Q: What surface of the target does the binder cover?

A: It covers a patch formed by two helices and an adjoining loop on an anti-sigma factor antagonist from Acidimicrobiia. Hydrophobic side chains lie in the middle, with charged and polar ones around the rim.

Q: The target sequence is: MTQPEDLLTIETSDHGLRAVGEIDAHTAPTLAAAIDAAAPTVRLDLSGVEFVDSSGLRVLIDAHQRLQEAGGSLTLATPSAAVRRLLEISGVDDYLVVEA

The starting minibinder, of 78 residues, is: SSEWAERFEAFAKGVVKAAIAQRGSPNLPEFKRLALELVKERYEYFVSSPGYSELSPEDRYEIKEAFELAEIIIELLN

The predicted pose of the binder on its target:
Amino acid sequence: MTQPEDLLTIETSDHGLRAVGEIDAHTAPTLAAAIDAAAPTVRLDLSGVEFVDSSGLRVLIDAHQRLQEAGGSLTLATPSAAVRRLLEISGVDDYLVVEA
Amino acid sequence: SSEWAERFEAFAKGVVKAAIAQRGSPNLPEFKRLALELVKERYEYFVSSPGYSELSPEDRYEIKEAFELAEIIIELLN
């Protein structure tokens, strides 16, 4: 049985953060902490996200709003199919900032 | 898939987009209350409709998820 921390890895690079694995209620706090540590201007690559649910969406929306209030931004890069589906069914695809 | 079911998904997304458009307005708190009530009432209508039993489990789940996400998003908007 895999531990929650084994299900999500946050990679840091010159291009920002990259999330790899699954974002759910157990791993979402790890993502939130990583975004806060990289604030106020954060690029988050989501190409490695294999699963994401409402817990992940909460983190993304909260971070978007907090970073904008701080004069920064959250930009989502290269969303995986799982992330693209979540953004589309939830109706926030034009609210969150997605890089081309 | 069913055009009837797709209208419910579009409704849920539409309410989310309308709530997003209300950001910055002093009416946002009242709009969120009404939007949440509307989303909940529409979902109850969906599950009570004759067409619901004719949907695949996958289609039922997809619509349920869209409505659950709508409630979450509307509550989070500030």

How do they meet?

A: The binder's helix 4 lays L69, I72, I73 and L76 across target residues including L57, R58, I61, I89 and S90. Its helix 1 follows the target loop from G91 to Y95. All structures and outcomes here are computed, not measured, so real binding may differ.

Q: What does changing the binder by E9D/K13L/L77V do?

A: It is predicted to be strongly deleterious. In helix 1, E9 grazes the target's I89 and K13 rests on I89 and G91, while L77, in the tail, lies against target Y95. None of the replacements holds a steady contact, and the binder docks differently.

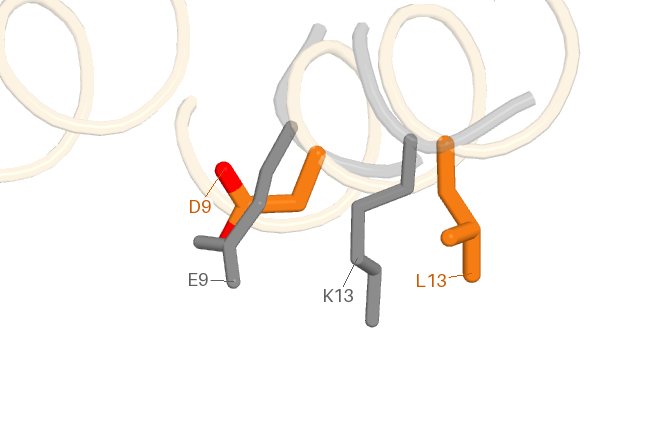
Overlay of K13L and E9D, with no target residue in range; close-ups show old side chains in gray, new ones in orange and target residues in blue. Only one of the repeated predictions is pictured each time, with dashes for its possible hydrogen bonds; the text follows the consensus of the predictions, so the two can differ.

Q: And K13L alone?

A: Predicted affinity is much lower. Leucine only skims the target from E88 to G91, and binder I20 and R23 lose their contacts with target Y95. A branched, uncharged side chain may sit poorly at this rim and unsettle helix 1.

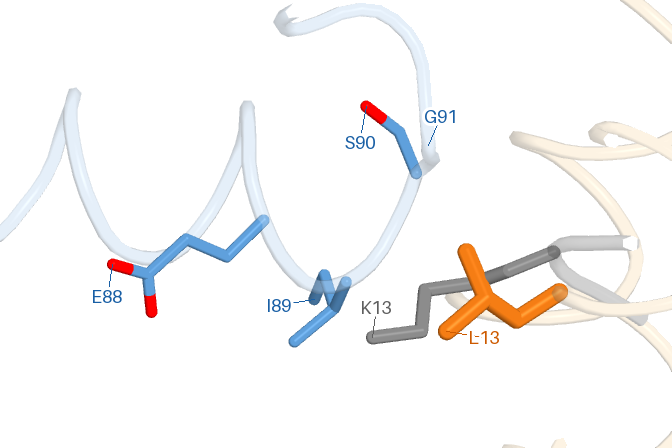
K13L beside target E88, I89, S90 and G91.

Q: What about L76F, at the end of helix 4?

A: This candidate is predicted to be strongly deleterious. Phenylalanine still meets the target's R58 and I61, but the backbone hydrogen bond to target Q65 disappears, as does the bond from binder R23 to target Y95. The ring may be too bulky to let the helix end settle.

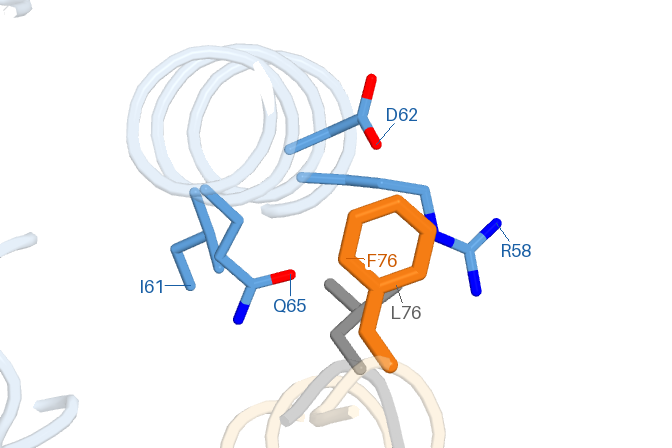
L76F with target R58, I61, D62 and Q65.

Q: How does L76R/L77F/N78L fare at the C-terminus?

A: Its predicted affinity is far lower. The original residues touch the target's R58, I61, Q65 and Y95, whereas this candidate has no reliable placement. Arginine near target R58 could be repelled, but the changes cannot be judged separately here.

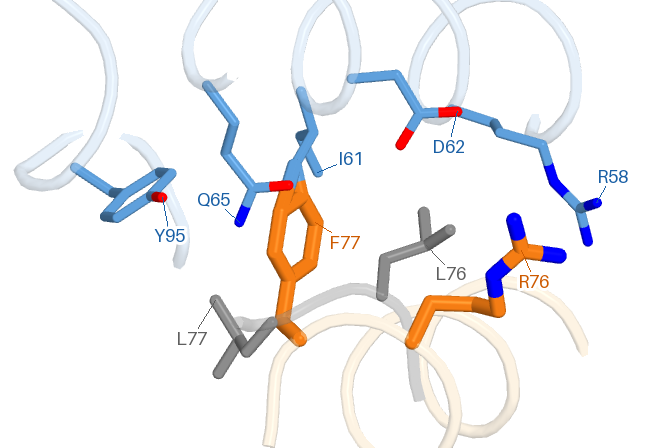
L76R and L77F with target R58, I61, D62, Q65 and Y95.

Q: What does L77F do by itself?

A: It is predicted to be highly deleterious. Both leucine and phenylalanine lie against the target's Y95, so the contacts do not explain the drop.

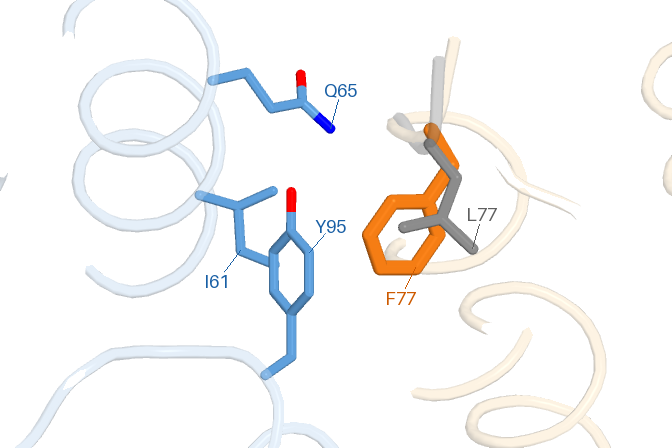
L77F with target I61, Q65 and Y95.

Q: How about I20M, in helix 1?

A: Predicted affinity is much lower. Isoleucine leans on the target's Y95, and with methionine the binder's position becomes uncertain. Both are hydrophobic, so the stiffer, branched shape of isoleucine may be what matters.

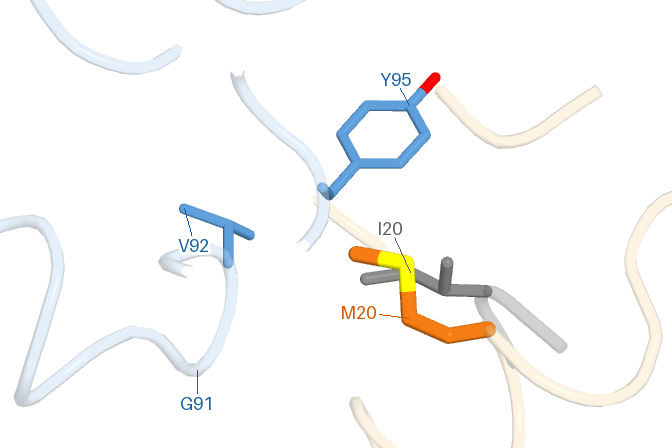
I20M near target G91, V92 and Y95.

Q: And I73A, in helix 4?

A: This change is predicted to be beneficial, and it enters the baseline. Isoleucine presses on the target's L57, I61, S90 and V92, while alanine only brushes the last three. Binder R23 loses its hydrogen bond to target Y95, but binder I72 now reaches target S54 and L57, and binder K17 reaches target G91. A smaller side chain perhaps lets its neighbours seat more closely.

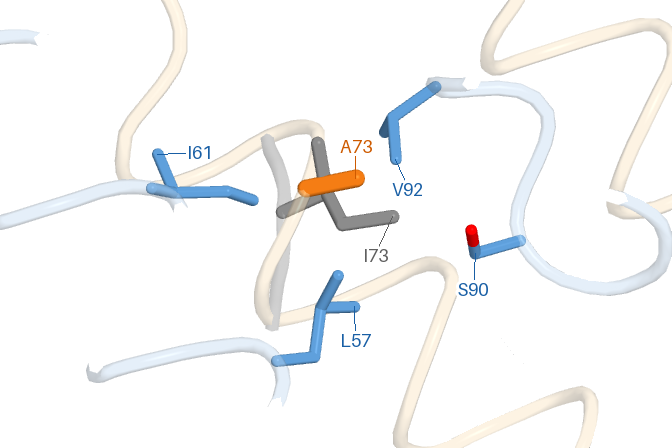
I73A facing target L57, I61, S90 and V92.

Q: What follows from V16T/N27G/L38E?

A: The combination is predicted to be neutral, so the baseline remains the I73A design. In helix 1, valine sits on the target's G91, whereas the similarly sized threonine lightly touches S90 and V92. Positions 27 and 38, in helix 2, have no lasting target contact before or after. Binder N78 loses a hydrogen bond to target Q65 at no evident cost.

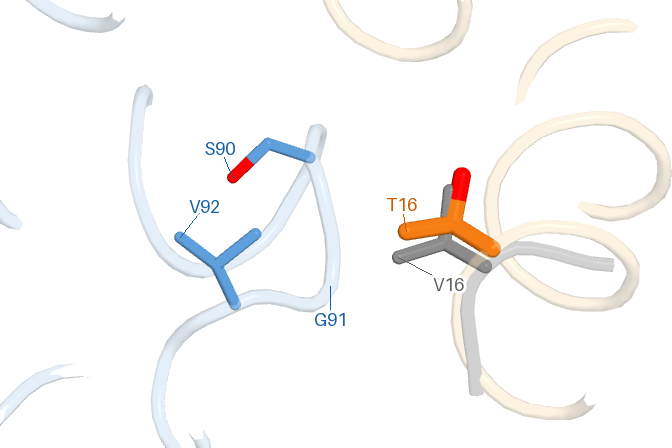
V16T with target S90, G91 and V92.

Q: What about L69V, in helix 4?

A: Predicted affinity is about the same, and the change is not kept. Valine retains leucine's contacts with target S54, L57, I89 and S90 but misses L86. The salt bridge to target R85 passes from binder E65 to E9, and binder E68 gains a hydrogen bond to target S54, which may offset the losses.

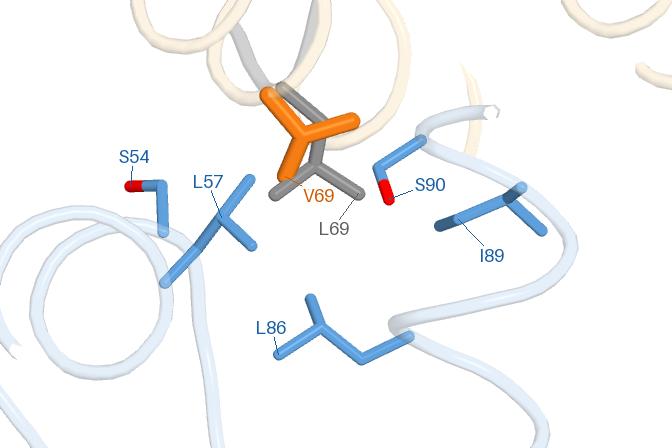
L69V among target S54, L57, L86, I89 and S90.

Q: And K17L, in helix 1?

A: It is predicted to be strongly deleterious. Lysine lies on the target's G91 and forms salt bridges with D93 and D94. Leucine cannot pair with those acids, which plausibly explains why no dependable binding mode emerges.

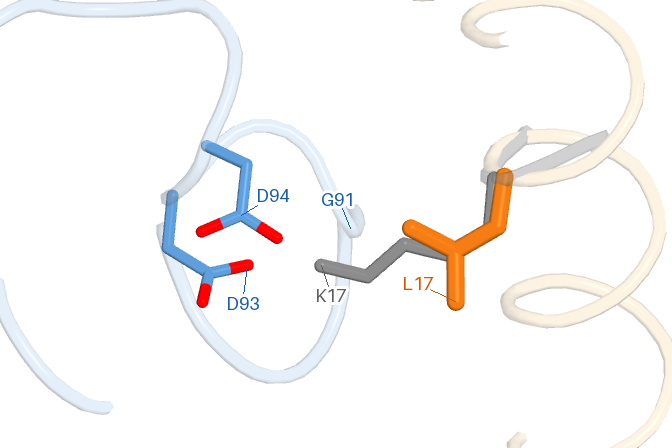
K17L overlaid on the baseline complex, with target G91, D93 and D94.

Q: How does K17N/A66N/L69S come out?

A: Far lower in predicted affinity, with no well-defined docking. The candidate removes the charge facing target D93 and D94, enlarges a helix 4 alanine that grazes target I89, and puts polar serine into the hydrophobic patch around target L57 and L86. Any of these could contribute.

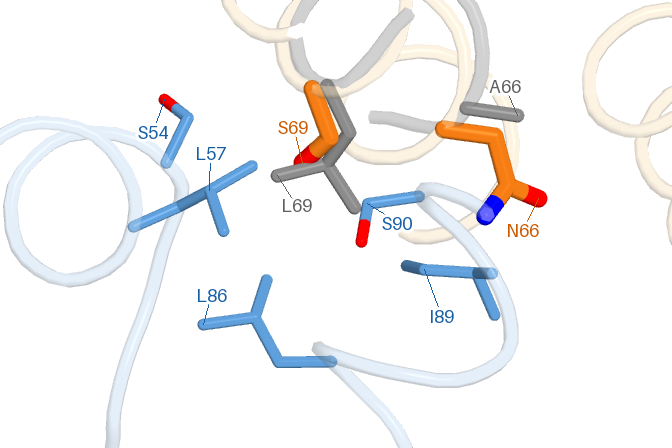
L69S and A66N with target S54, L57, L86, I89 and S90.

Q: What does K13A do?

A: It is predicted to be neutral, leaving the baseline as it is. Lysine here touches the target's G91 and forms a salt bridge with E88; alanine makes only glancing contact, while binder V16 picks up target S90. The charge thus seems dispensable. Leucine's penalty may reflect its shape, though that candidate also still carried I73.

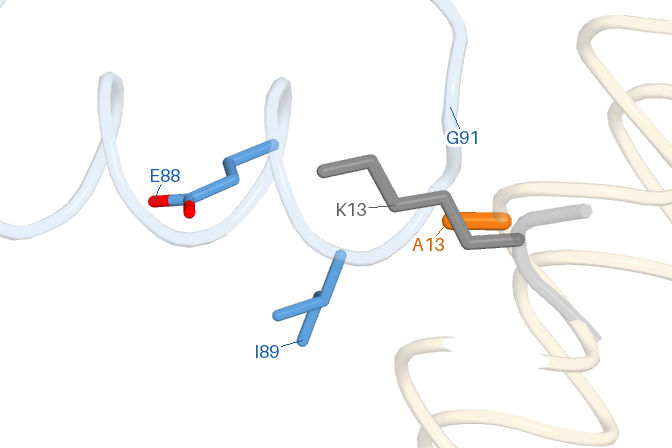
K13A beside target E88, I89 and G91.

Q: And L76K?

A: Predicted affinity is much lower. Leucine covers the target's R58 and I61, its backbone bonded to Q65, but the lysine candidate cannot be placed with confidence. As with phenylalanine, size may be a problem, here compounded by positive charge near target R58.

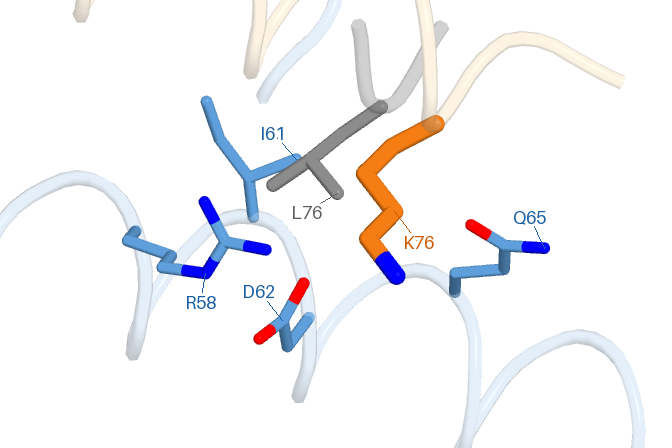
L76K with target R58, I61, D62 and Q65.

Q: What happens with K13Y/I20Y/L69I?

A: This set is predicted to be deleterious. Binder Y13 rests on target I89 in place of E88 and G91, Y20 gives up target Y95, and I69 keeps only target L86 and S90. The binder shifts, and its K17 loses the salt bridge to target D93. The added rings may crowd helix 1 against the target loop.

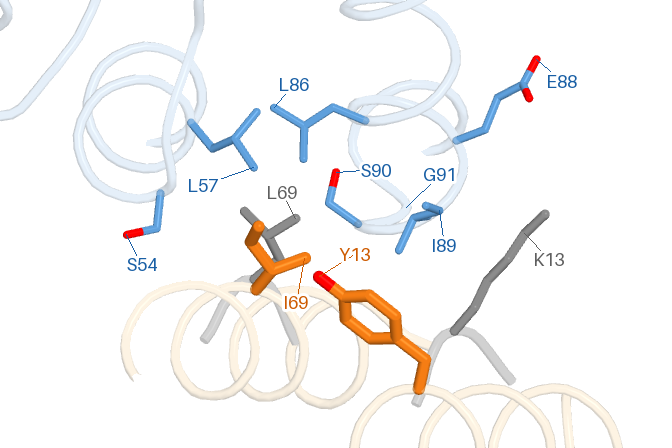
L69I and K13Y with target S54, L57, L86, E88, I89, S90 and G91.

Q: How about I72Y, in helix 4?

A: It is predicted to be highly deleterious. Isoleucine fits against the target's S54, L57 and R58, while tyrosine leaves the arrangement of the complex in doubt. There is probably too little room for a ring against this target helix.

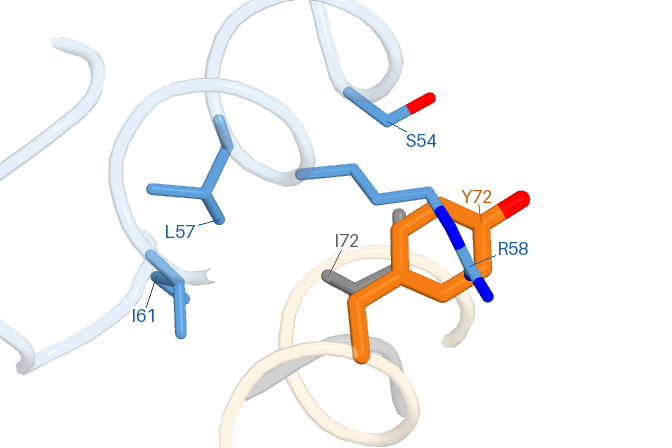
I72Y facing target S54, L57, R58 and I61.

Q: And I20Q/R23I/L76W?

A: Predicted affinity is far lower. Position 20 and loop position 23 both let go of the target's Y95. Tryptophan reaches target I61, V92 and Y95, abandoning R58 and Q65. The binder shifts, pulling its K13 and V16 off target G91, though no single change can be blamed.

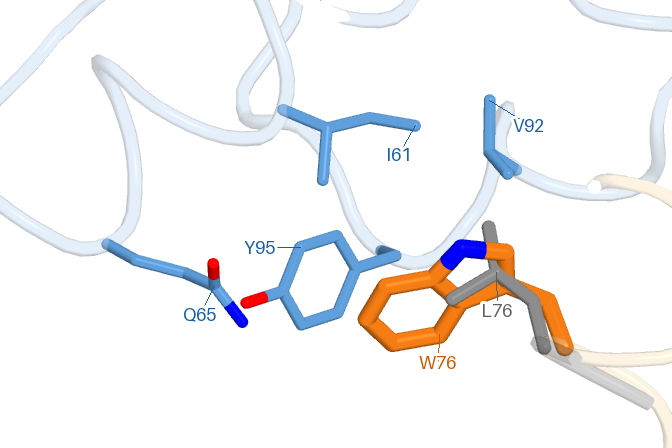
Overlay of L76W with target I61, Q65, V92 and Y95.

Q: What does L69I do alone?

A: It is predicted to be neutral and is not carried forward. Isoleucine keeps target S54, L57, L86 and S90 but not I89. Binder E65 trades its salt bridge with target R85 for a hydrogen bond to the backbone of target S54, close to the like-charged D53. Together with valine, this suggests some freedom among branched hydrophobic residues.

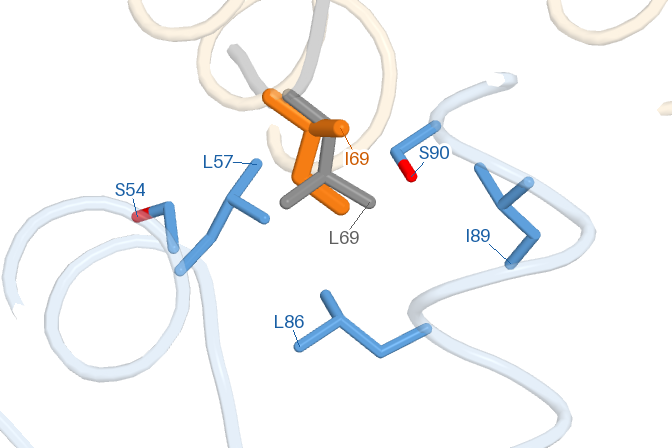
L69I among target S54, L57, L86, I89 and S90.

Q: What about V16Y?

A: Much lower affinity is predicted. Valine sits on the target's G91, but tyrosine finds no steady partner, and the binder slides so that its K13 and K17 also leave G91. Since threonine is tolerated in combination, this close approach to the target backbone likely calls for a small side chain.

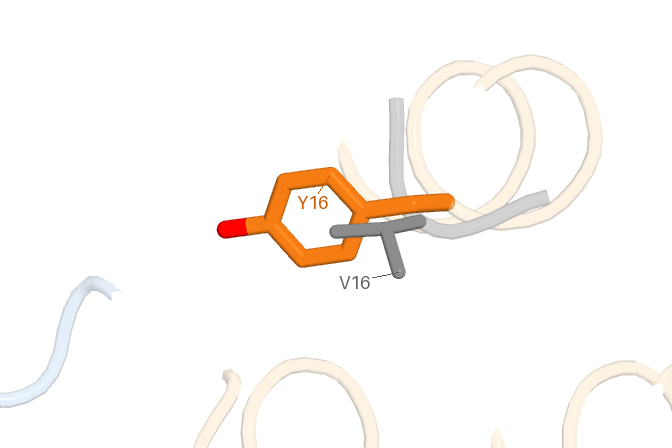
Overlay of V16Y, with no target residue close enough to draw.

Q: And R23K/E68D/L76A?

A: Predicted affinity is higher, and all three changes join the baseline. Arginine at 23 only rests on the target's Y95, whereas lysine also hydrogen-bonds to Y95 and Q65. In helix 4, D68 drops glutamate's faint contact with target S54, and A76 preserves leucine's contacts with target R58, I61 and Q65. Binder I20 gains target V92 and the backbone of N78 bonds to target Q65, although binder K17 loses target G91 and D94. A snugger fit around target Q65 is plausible, but the credit belongs to the set.

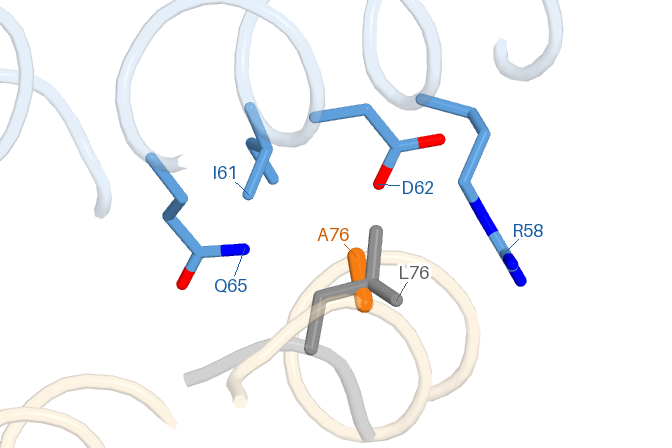
L76A with target R58, I61, D62 and Q65.

Q: Which design is best overall?

A: The one carrying R23K/E68D/I73A/L76A. Its predicted affinity is much higher than that of the start, and its interface is modelled with confidence.

Its sequence is: SSEWAERFEAFAKGVVKAAIAQKGSPNLPEFKRLALELVKERYEYFVSSPGYSELSPEDRYEIKEAFDLAEIAIEALN

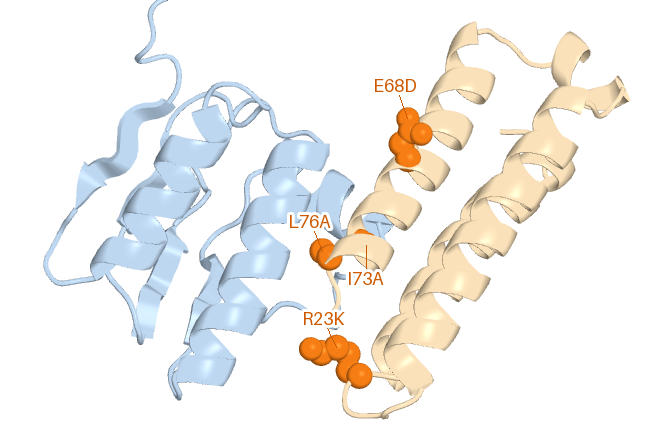
The final complex, with the target pale blue, the binder pale orange and the changed side chains as orange spheres.

Q: What does this target want from a binder?

A: The predictions favor compact hydrophobic side chains along helix 4: leucine, valine or isoleucine at 69 over target L57 and S90, isoleucine at 72 against target R58, and alanine at 73. Alanine also fits at 76, as part of a combination, with its backbone bonded to target Q65.

Along the target loop, they favor a small binder residue at 16 over G91 and lysine at 17 paired with D93. Binder I20, K23 and L77 gather around target Y95, with K23 and N78 also bonding to target Q65. Binder position 13 accepts lysine or alanine.

They disfavor aromatic rings at binder positions 16, 72, 76 and 77, lysine at 76, leucine at 13 or 17, and methionine at 20. On this surface, close fit appears to count for more than added hydrophobic bulk.